# Minibinder edits against a fibronectin type-III domain

The target is the fibronectin type-III domain of human V-set and immunoglobulin domain-containing protein 10-like 2.

Target sequence: APPNVTISRLTYGRHRREVQLQWAILGPGNLTGFLVQRKASALGPGAGAWETAASDIEPESRGRRLGGLDPGVLYAFRILALNHHTAGHPSEVKIPADPPF

Starting minibinder sequence: SIEEIARRGRKAGFDVTESTIRKLMEEAAEEFEDEDDVTVIFIFPPKDSSEPRKQLEITLIKVRDENGKTRLRIVAANIVIN

Predicted starting complex, target first:
Amino acid sequence: APPNVTISRLTYGRHRREVQLQWAILGPGNLTGFLVQRKASALGPGAGAWETAASDIEPESRGRRLGGLDPGVLYAFRILALNHHTAGHPSEVKIPADPPF
Amino acid sequence: SIEEIARRGRKAGFDVTESTIRKLMEEAAEEFEDEDDVTVIFIFPPKDSSEPRKQLEITLIKVRDENGKTRLRIVAANIVIN
Repeated sequence: APPNVTISRLTYGRHRREVQLQWAILGPGNLTGFLVQRKASALGPGAGAWETAASDIEPESRGRRLGGLDPGVLYAFRILALNHHTAGHPSEVKIPADPPF
Repeated sequence: SIEEIARRGRKAGFDVTESTIRKLMEEAAEEFEDEDDVTVIFIFPPKDSSEPRKQLEITLIKVRDENGKTRLRIVAANIVIN
């Protein structure tokens, strides 16, 4: 089975419409790569399904920059560790509601 | 302040220091060099599935001091337990 994966950090700025996602591996397992997915999580009816944000991520990777985000949309991200046959349990993070400055 | 955030984190059971927070803020600011404000969310995994996930949310801005050097200032911080 793939190892357990956990998201450890999410970083973003106001203008670039990108996030930096970082993760860690917890414990042993067979690892061939990762899959990162995203979803529009704070919108009303018609909130998005999980869709691929990054694939073919090398097993040595522990972070990824993700772009193409729409303004005004709150996103959730999840990462799955992969082996040749299965995906592990996903680790998820949501962008919190953005309080006014 | 960084000191206050570290103290709140330690009271909540996080293994976090002022230097750790400062280093993470500097790394986040470098990751988004062309942004004036940056938000970083640090997520601490639970020890087992029965315990809540803990996270520290920091929003910072980049300011210049009187010598023109860029400094980081925290404008918001939250500790969230899910």

All structures here, and all verdicts on whether an edit strengthens, weakens or preserves binding, are computed rather than measured.

1. L24I, in the binder's second helix, is predicted to be harmless, and the starting design remains the baseline (the best design so far). L24 only grazes target R9, whereas isoleucine rests against it. The two side chains share their size and hydrophobicity, and the closer fit brings no clear benefit.

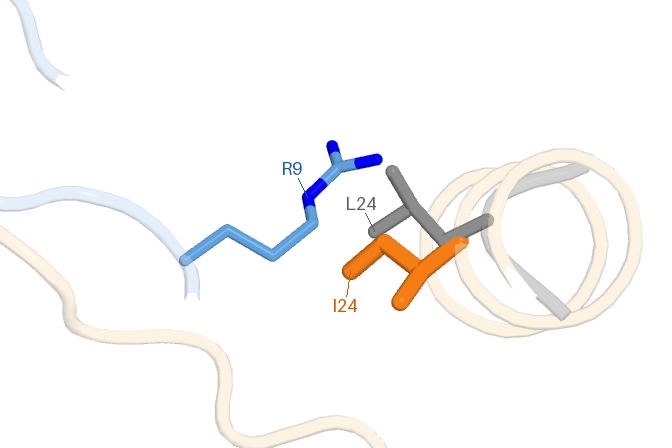
L24I beside target R9, with the old side chain in gray, the new one in orange and target residues in blue. Dashes in these pictures mark polar contacts in a single prediction; the text goes by what most predictions agree on, which may be fewer bonds.

2. E31Y, further along that helix, is disfavored by the calculation. The glutamate hydrogen-bonds to target T11 and Q22. Tyrosine gives up those bonds and lies against target Q20 and R65, keeping the backbone hydrogen bond to R65, while binder F32 loses its contact with that arginine. The ring may be crowding its neighbor at a site better suited to a smaller, acidic group.

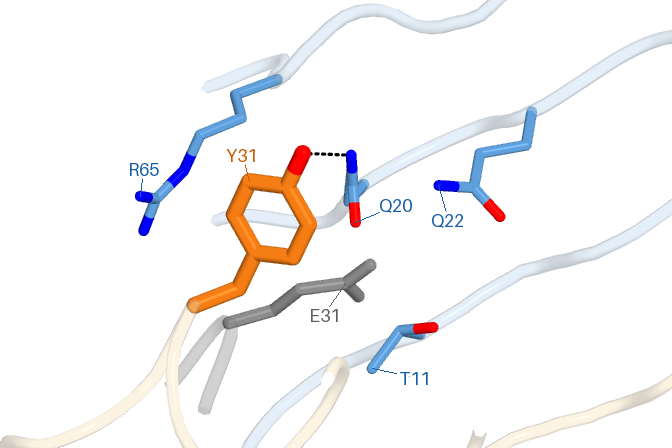
E31Y with target T11, Q20, Q22 and R65.

3. I41V, in the binder's first strand, leaves predicted binding about the same and is not kept. Both residues pair backbone to backbone with target L10 and touch target P96. The shorter valine no longer packs against L10, and elsewhere binder A76 meets target P100 while binder E31 loses its bond to target T11. A slightly smaller branched hydrophobe seems to be enough here.

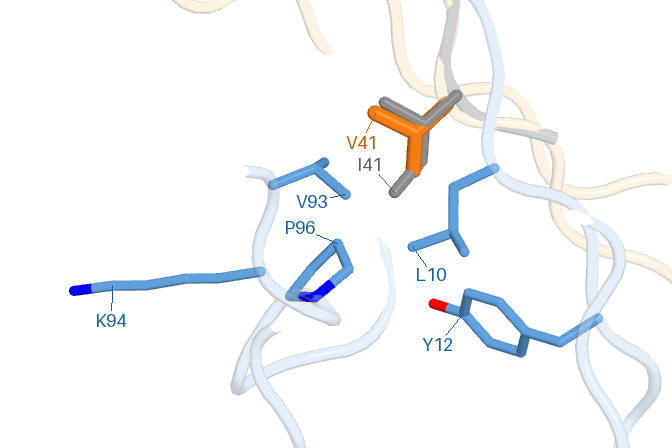
I41V among target L10, Y12, V93, K94 and P96.

4. F42P, the next position in the strand, is predicted to bind far worse. F42 lies against target R9, but the mutant cannot be placed reliably on the target, so its contacts are unknown. Proline lacks a backbone NH and fits poorly in a β-strand, so it probably distorts the segment that pairs with the target.

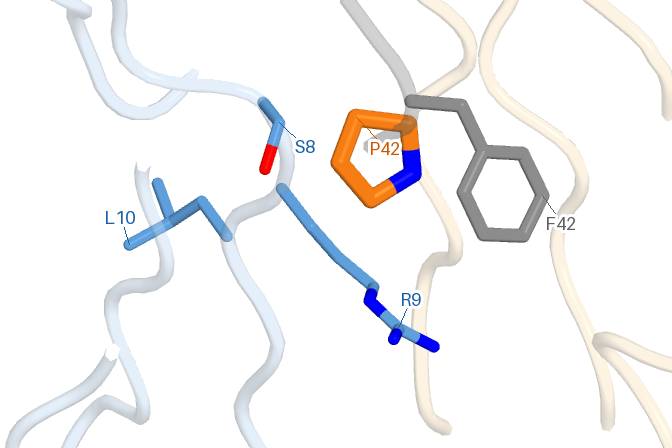
F42P laid onto the baseline pose, with target S8, R9 and L10.

5. I43W, also in the first strand, is neutral in the calculation, so the baseline stands. Tryptophan keeps the backbone pairing with target S8 and the packing against I7, S8 and V93, and extends to R9 and L10. Meanwhile, binder I41 and F42 lose their packing on target L10 and R9, respectively. The large ring appears mostly to take over surface that its neighbors already cover.

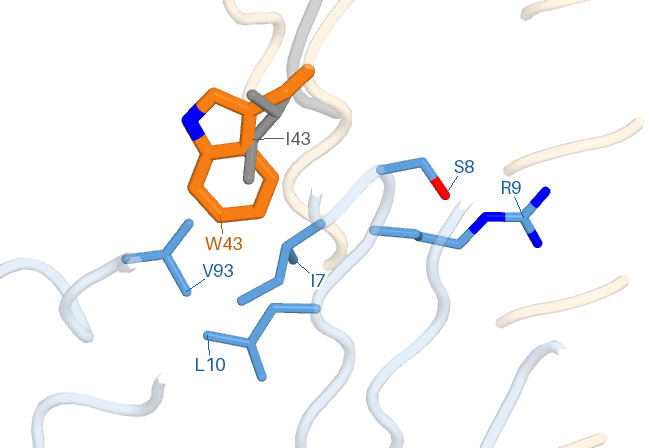
I43W with target I7, S8, R9, L10 and V93.

6. The calculation strongly disfavors I41W. Tryptophan retains the backbone bond to target L10 and the packing against L10 and P96, and adds target Y12 and I95, so the contacts alone do not explain the drop. One possibility is that so bulky a ring strains the paired strands. Touching more of the target need not mean fitting it better.

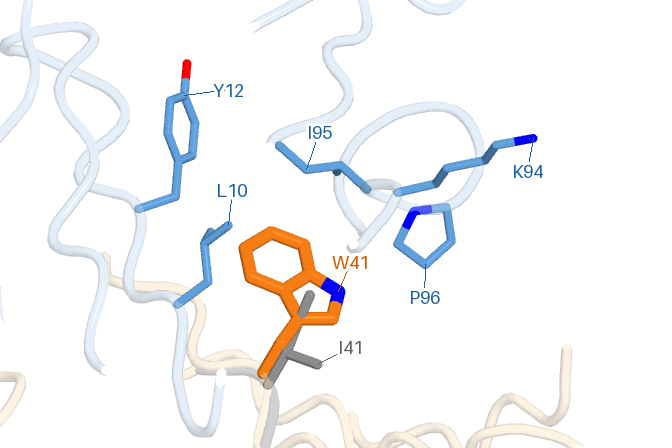
I41W with target L10, Y12, K94, I95 and P96.

7. N82Q, at the binder's C-terminus, is predicted to be helpful and becomes the baseline. Neither amide side chain holds a steady contact with the target in this comparison. Elsewhere, binder E31 gains packing against target Q20, and binder F42 loses its contact with target R9. Any benefit looks indirect, and these small changes do not account for it.

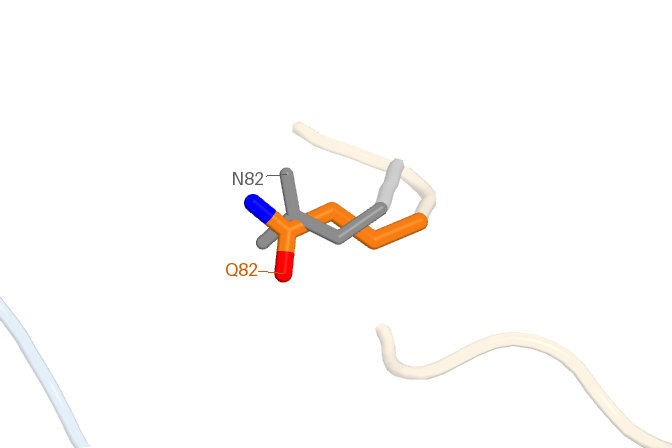
N82Q, with no target residue near enough to be drawn.

8. E31D is predicted to bind about as well as the new baseline and is not carried forward. Aspartate keeps the backbone hydrogen bond to target R65 but loses the bonds to T11 and Q22 and the packing on Q20. Those contacts therefore seem dispensable, which suggests that E31Y suffers more from added bulk or lost charge than from missing hydrogen bonds.

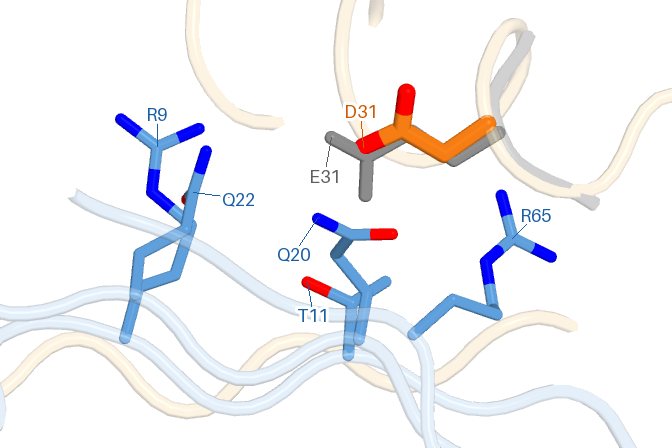
E31D with target R9, T11, Q20, Q22 and R65.

9. F32L, in the second helix, is predicted to be harmful. The phenyl ring spreads over target T11, Y12, E18, V19, Q20 and R65, while leucine reaches only T11 and Y12. Binder E35 also loses contacts with target R14 and H15. Binder E31 gains a salt bridge to target R9 and binder F42 returns to that arginine, but on this baseline the gains apparently fall short of the losses.

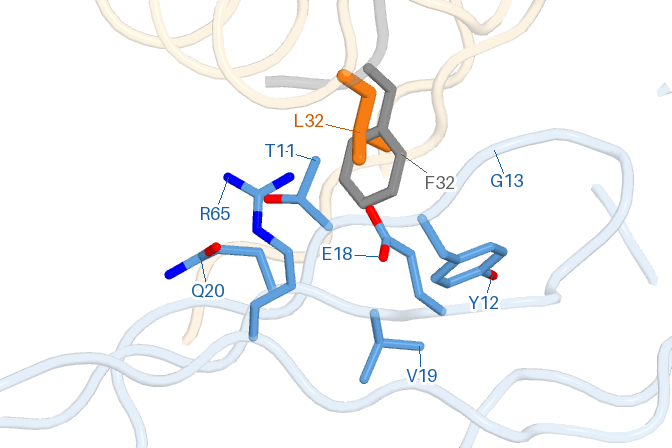
F32L with target T11, Y12, G13, E18, V19, Q20 and R65.

10. R53F, in the loop between the binder's first and second strands, is predicted to bind worse. Arginine hydrogen-bonds to the backbone of target E92, whereas phenylalanine only brushes target T6. The ring has no donor to offer a backbone carbonyl, so the edit probably removes a polar anchor without supplying useful packing.

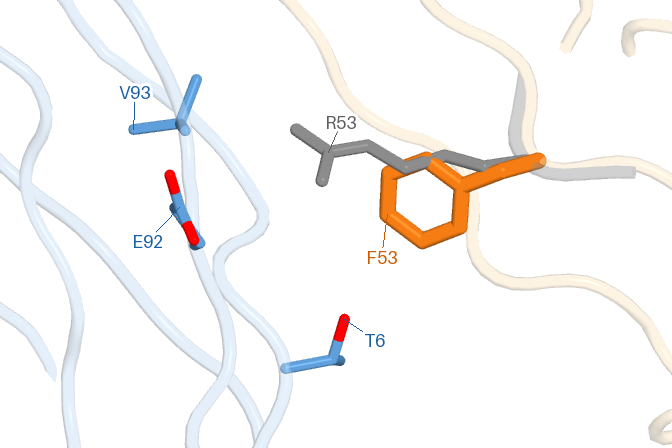
R53F with target T6, E92 and V93.

11. E51D, in the same loop, is favored by the calculation and joins N82Q in the baseline. Neither acid contacts the target steadily, yet the interface rearranges. Binder E31 forms a salt bridge with target R9, and binder V40 and I41 pick up target T11 and V93, respectively. Binder E31 and F32 let go of target R65, and binder E35 loses its bond to the target R14 backbone. The shorter side chain may change how the binder sits, though the link is unclear.

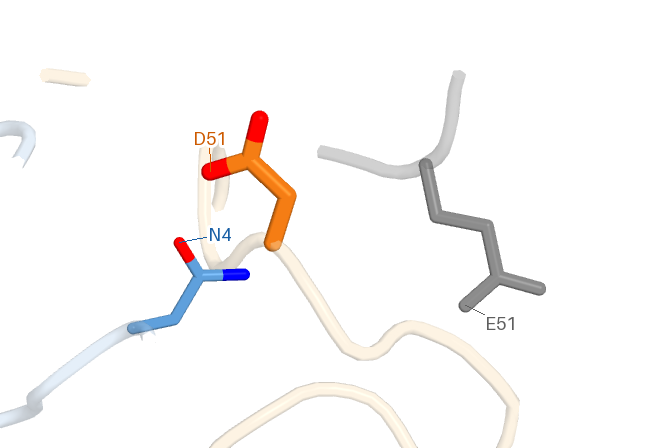
E51D near target N4, with the old binder laid onto the new pose.

12. F32L, now made on the E51D/N82Q baseline, is predicted to bind better and is kept. Here phenylalanine touches target T11, R16, E18, V19 and Q20, and leucine only T11. Binder T39 gains a hydrogen bond to target R14 and binder P45 settles against target L26, while binder E27 loses its salt bridge to target R9 and binder E35 sheds some loop contacts. Only E51D separates this mutant from mutant 9, so the effect of leucine depends on its background. Perhaps the smaller side chain lets the rearranged binder seat itself better elsewhere.

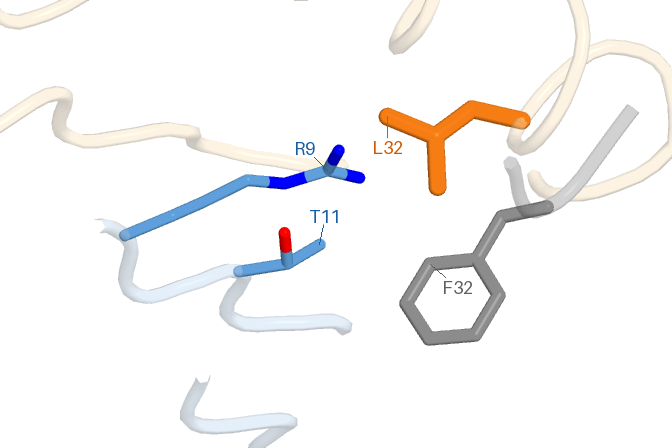
F32L with target R9 and T11, the old binder laid onto the new pose.

13. T39E, in the first strand, is predicted to be harmless but is not adopted. The backbone pairing with target Y12 survives, the hydrogen bond to target R14 becomes a salt bridge, and binder E39 and I41 both gain contact with target P96. The charge pair may add little because binder D37 already forms one with the same arginine.

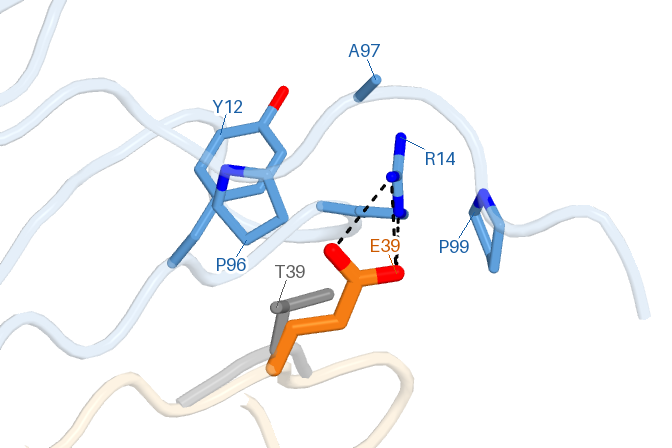
T39E with target Y12, R14, P96, A97 and P99.

14. With I61Y, in the second strand, predicted binding hardly moves, and the baseline stays. Isoleucine has no lasting target contact, while the longer tyrosine reaches target R14. Binder D36 and D37 gain contacts with target H15, and binder R53 comes away from target H89. The gains at one end of the interface may simply balance the loss at the other.

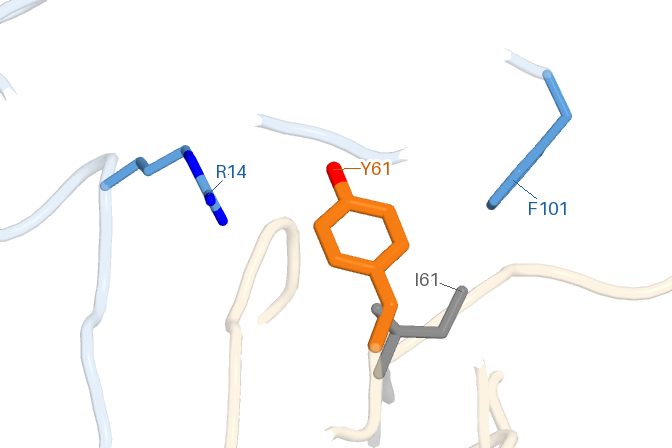
I61Y with target R14 and F101.

15. Q55Y, also in the second strand, is disfavored by the calculation. In this baseline it is Q55 that hydrogen-bonds to the backbone of target E92, and tyrosine trades that bond for glancing contact with target T6 and S91. Among other changes, binder T39 loses its bond to target R14. As with R53F, an aromatic ring seems a poor substitute for a flexible donor at this stretch of target backbone.

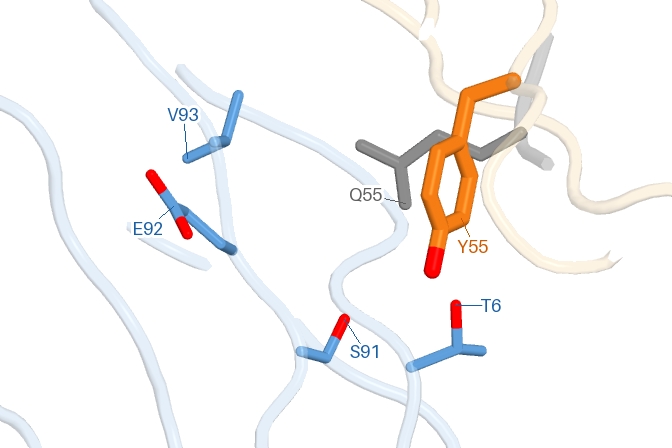
Q55Y with target T6, S91, E92 and V93.

16. I41F is predicted to be harmful. Phenylalanine preserves both the backbone bond and the packing with target L10 and adds target P96, while binder R53 loses touch with target H89. The local contacts offer no clear cause. Taken with I41W, however, the result suggests that this position accommodates aromatic bulk poorly.

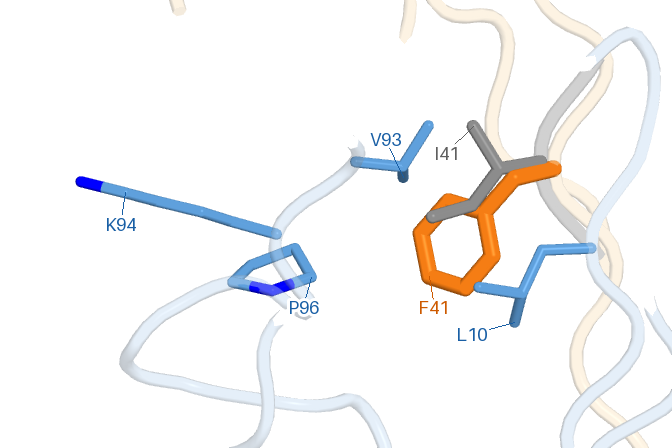
I41F with target L10, V93, K94 and P96.

17. F42N is predicted to bind far worse. Where phenylalanine rests on target R9, asparagine bonds to the backbone of target I7 and pairs its own backbone with target S8. The binder shifts, and despite new contacts elsewhere, binder D37 and T39 lose their backbone bonds to target R14 and Y12. Since mutants 5 and 7 lose the R9 contact without penalty, F42 may matter mainly for holding the strand in the shape and position needed for pairing.

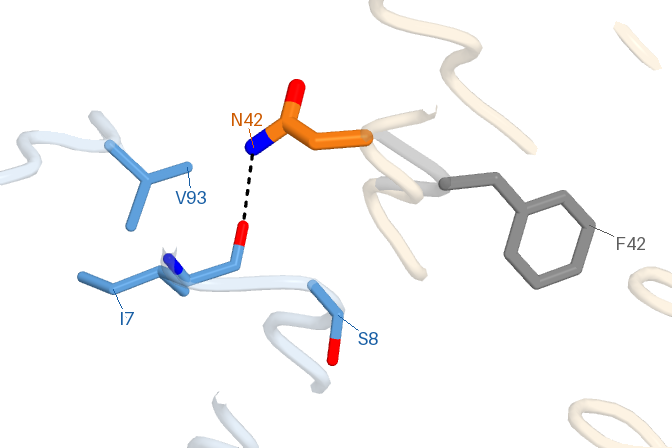
F42N with target I7, S8 and V93, the old binder laid onto the new pose.

18. The calculation disfavors I41T. Threonine keeps the backbone bond to target L10 but no longer packs against it. The binder moves, gaining contacts with target T11, K94 and A97, while the side chains of binder D37 and T39 lose their hold on target R14. Valine has nearly the same shape and is tolerated on the starting design, so the polar hydroxyl is the likely problem.

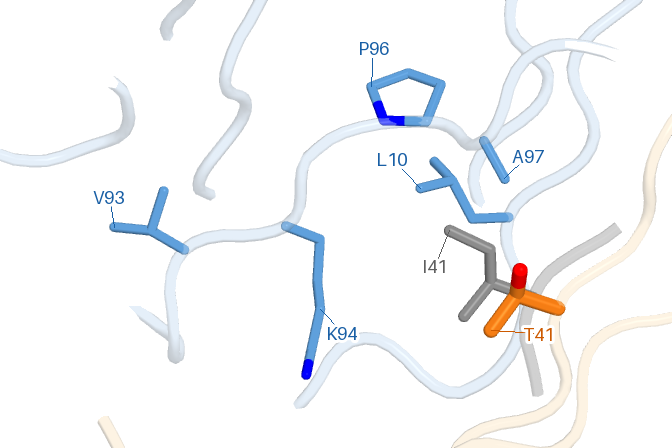
I41T with target L10, V93, K94, P96 and A97.

19. D37E, in the loop leading into the first strand, is predicted to bind worse. Glutamate keeps the salt bridge and packing with target R14, but the backbone-to-backbone bond with that residue disappears. The pose changes, bringing new contacts between the second helix and target R9 and Q22, while binder T39 loses its bond to R14. The extra methylene probably pushes the loop out of position even though the charge is conserved.

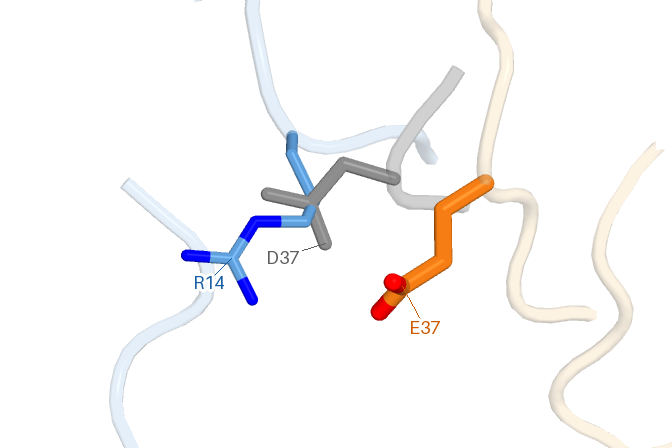
D37E beside target R14.

The best design overall is mutant 12, which carries F32L/E51D/N82Q. It is predicted to bind far better than the starting design, and its interface is modelled with confidence.

Final sequence: SIEEIARRGRKAGFDVTESTIRKLMEEAAEELEDEDDVTVIFIFPPKDSSDPRKQLEITLIKVRDENGKTRLRIVAANIVIQ

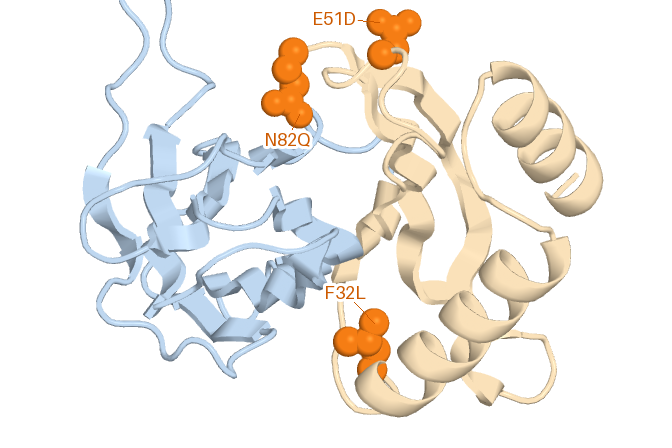
The final complex, with the target in pale blue, the binder in pale orange and the F32L/E51D/N82Q side chains as orange spheres.

Against this target, the predictions favor a binder that pairs a strand with the target's exposed backbone. Binder D37, T39, I41 and I43 make backbone hydrogen bonds to target R14, Y12, L10 and S8, respectively, and the largest predicted losses all come from edits in this segment. Position 41 does best with a compact, branched hydrophobe, isoleucine or valine, and poorly with aromatics or threonine. Position 42 favors phenylalanine by a wide margin over proline or asparagine, and position 37 favors aspartate over the longer glutamate. Positions 39 and 43 are more forgiving, accepting glutamate and tryptophan, respectively, without gain.

Around that strand, the favored design meets the target's arginines with acids: binder E31 pairs with target R9, E35 with R16 and D37 with R14. At the other end, binder R53 lies against target H89 and binder Q55 bonds to the backbone of target E92. The predictions favor keeping positions 31, 53 and 55 polar and avoiding aromatic rings there.

Reaching more of the target with a larger side chain is not enough to improve predicted binding. The gains come instead from subtle edits: aspartate at 51, which has no steady target contact, glutamine at 82, which touches target E92 in the final model, and leucine at 32, which rests on target T11 and is favored only once E51D is in place.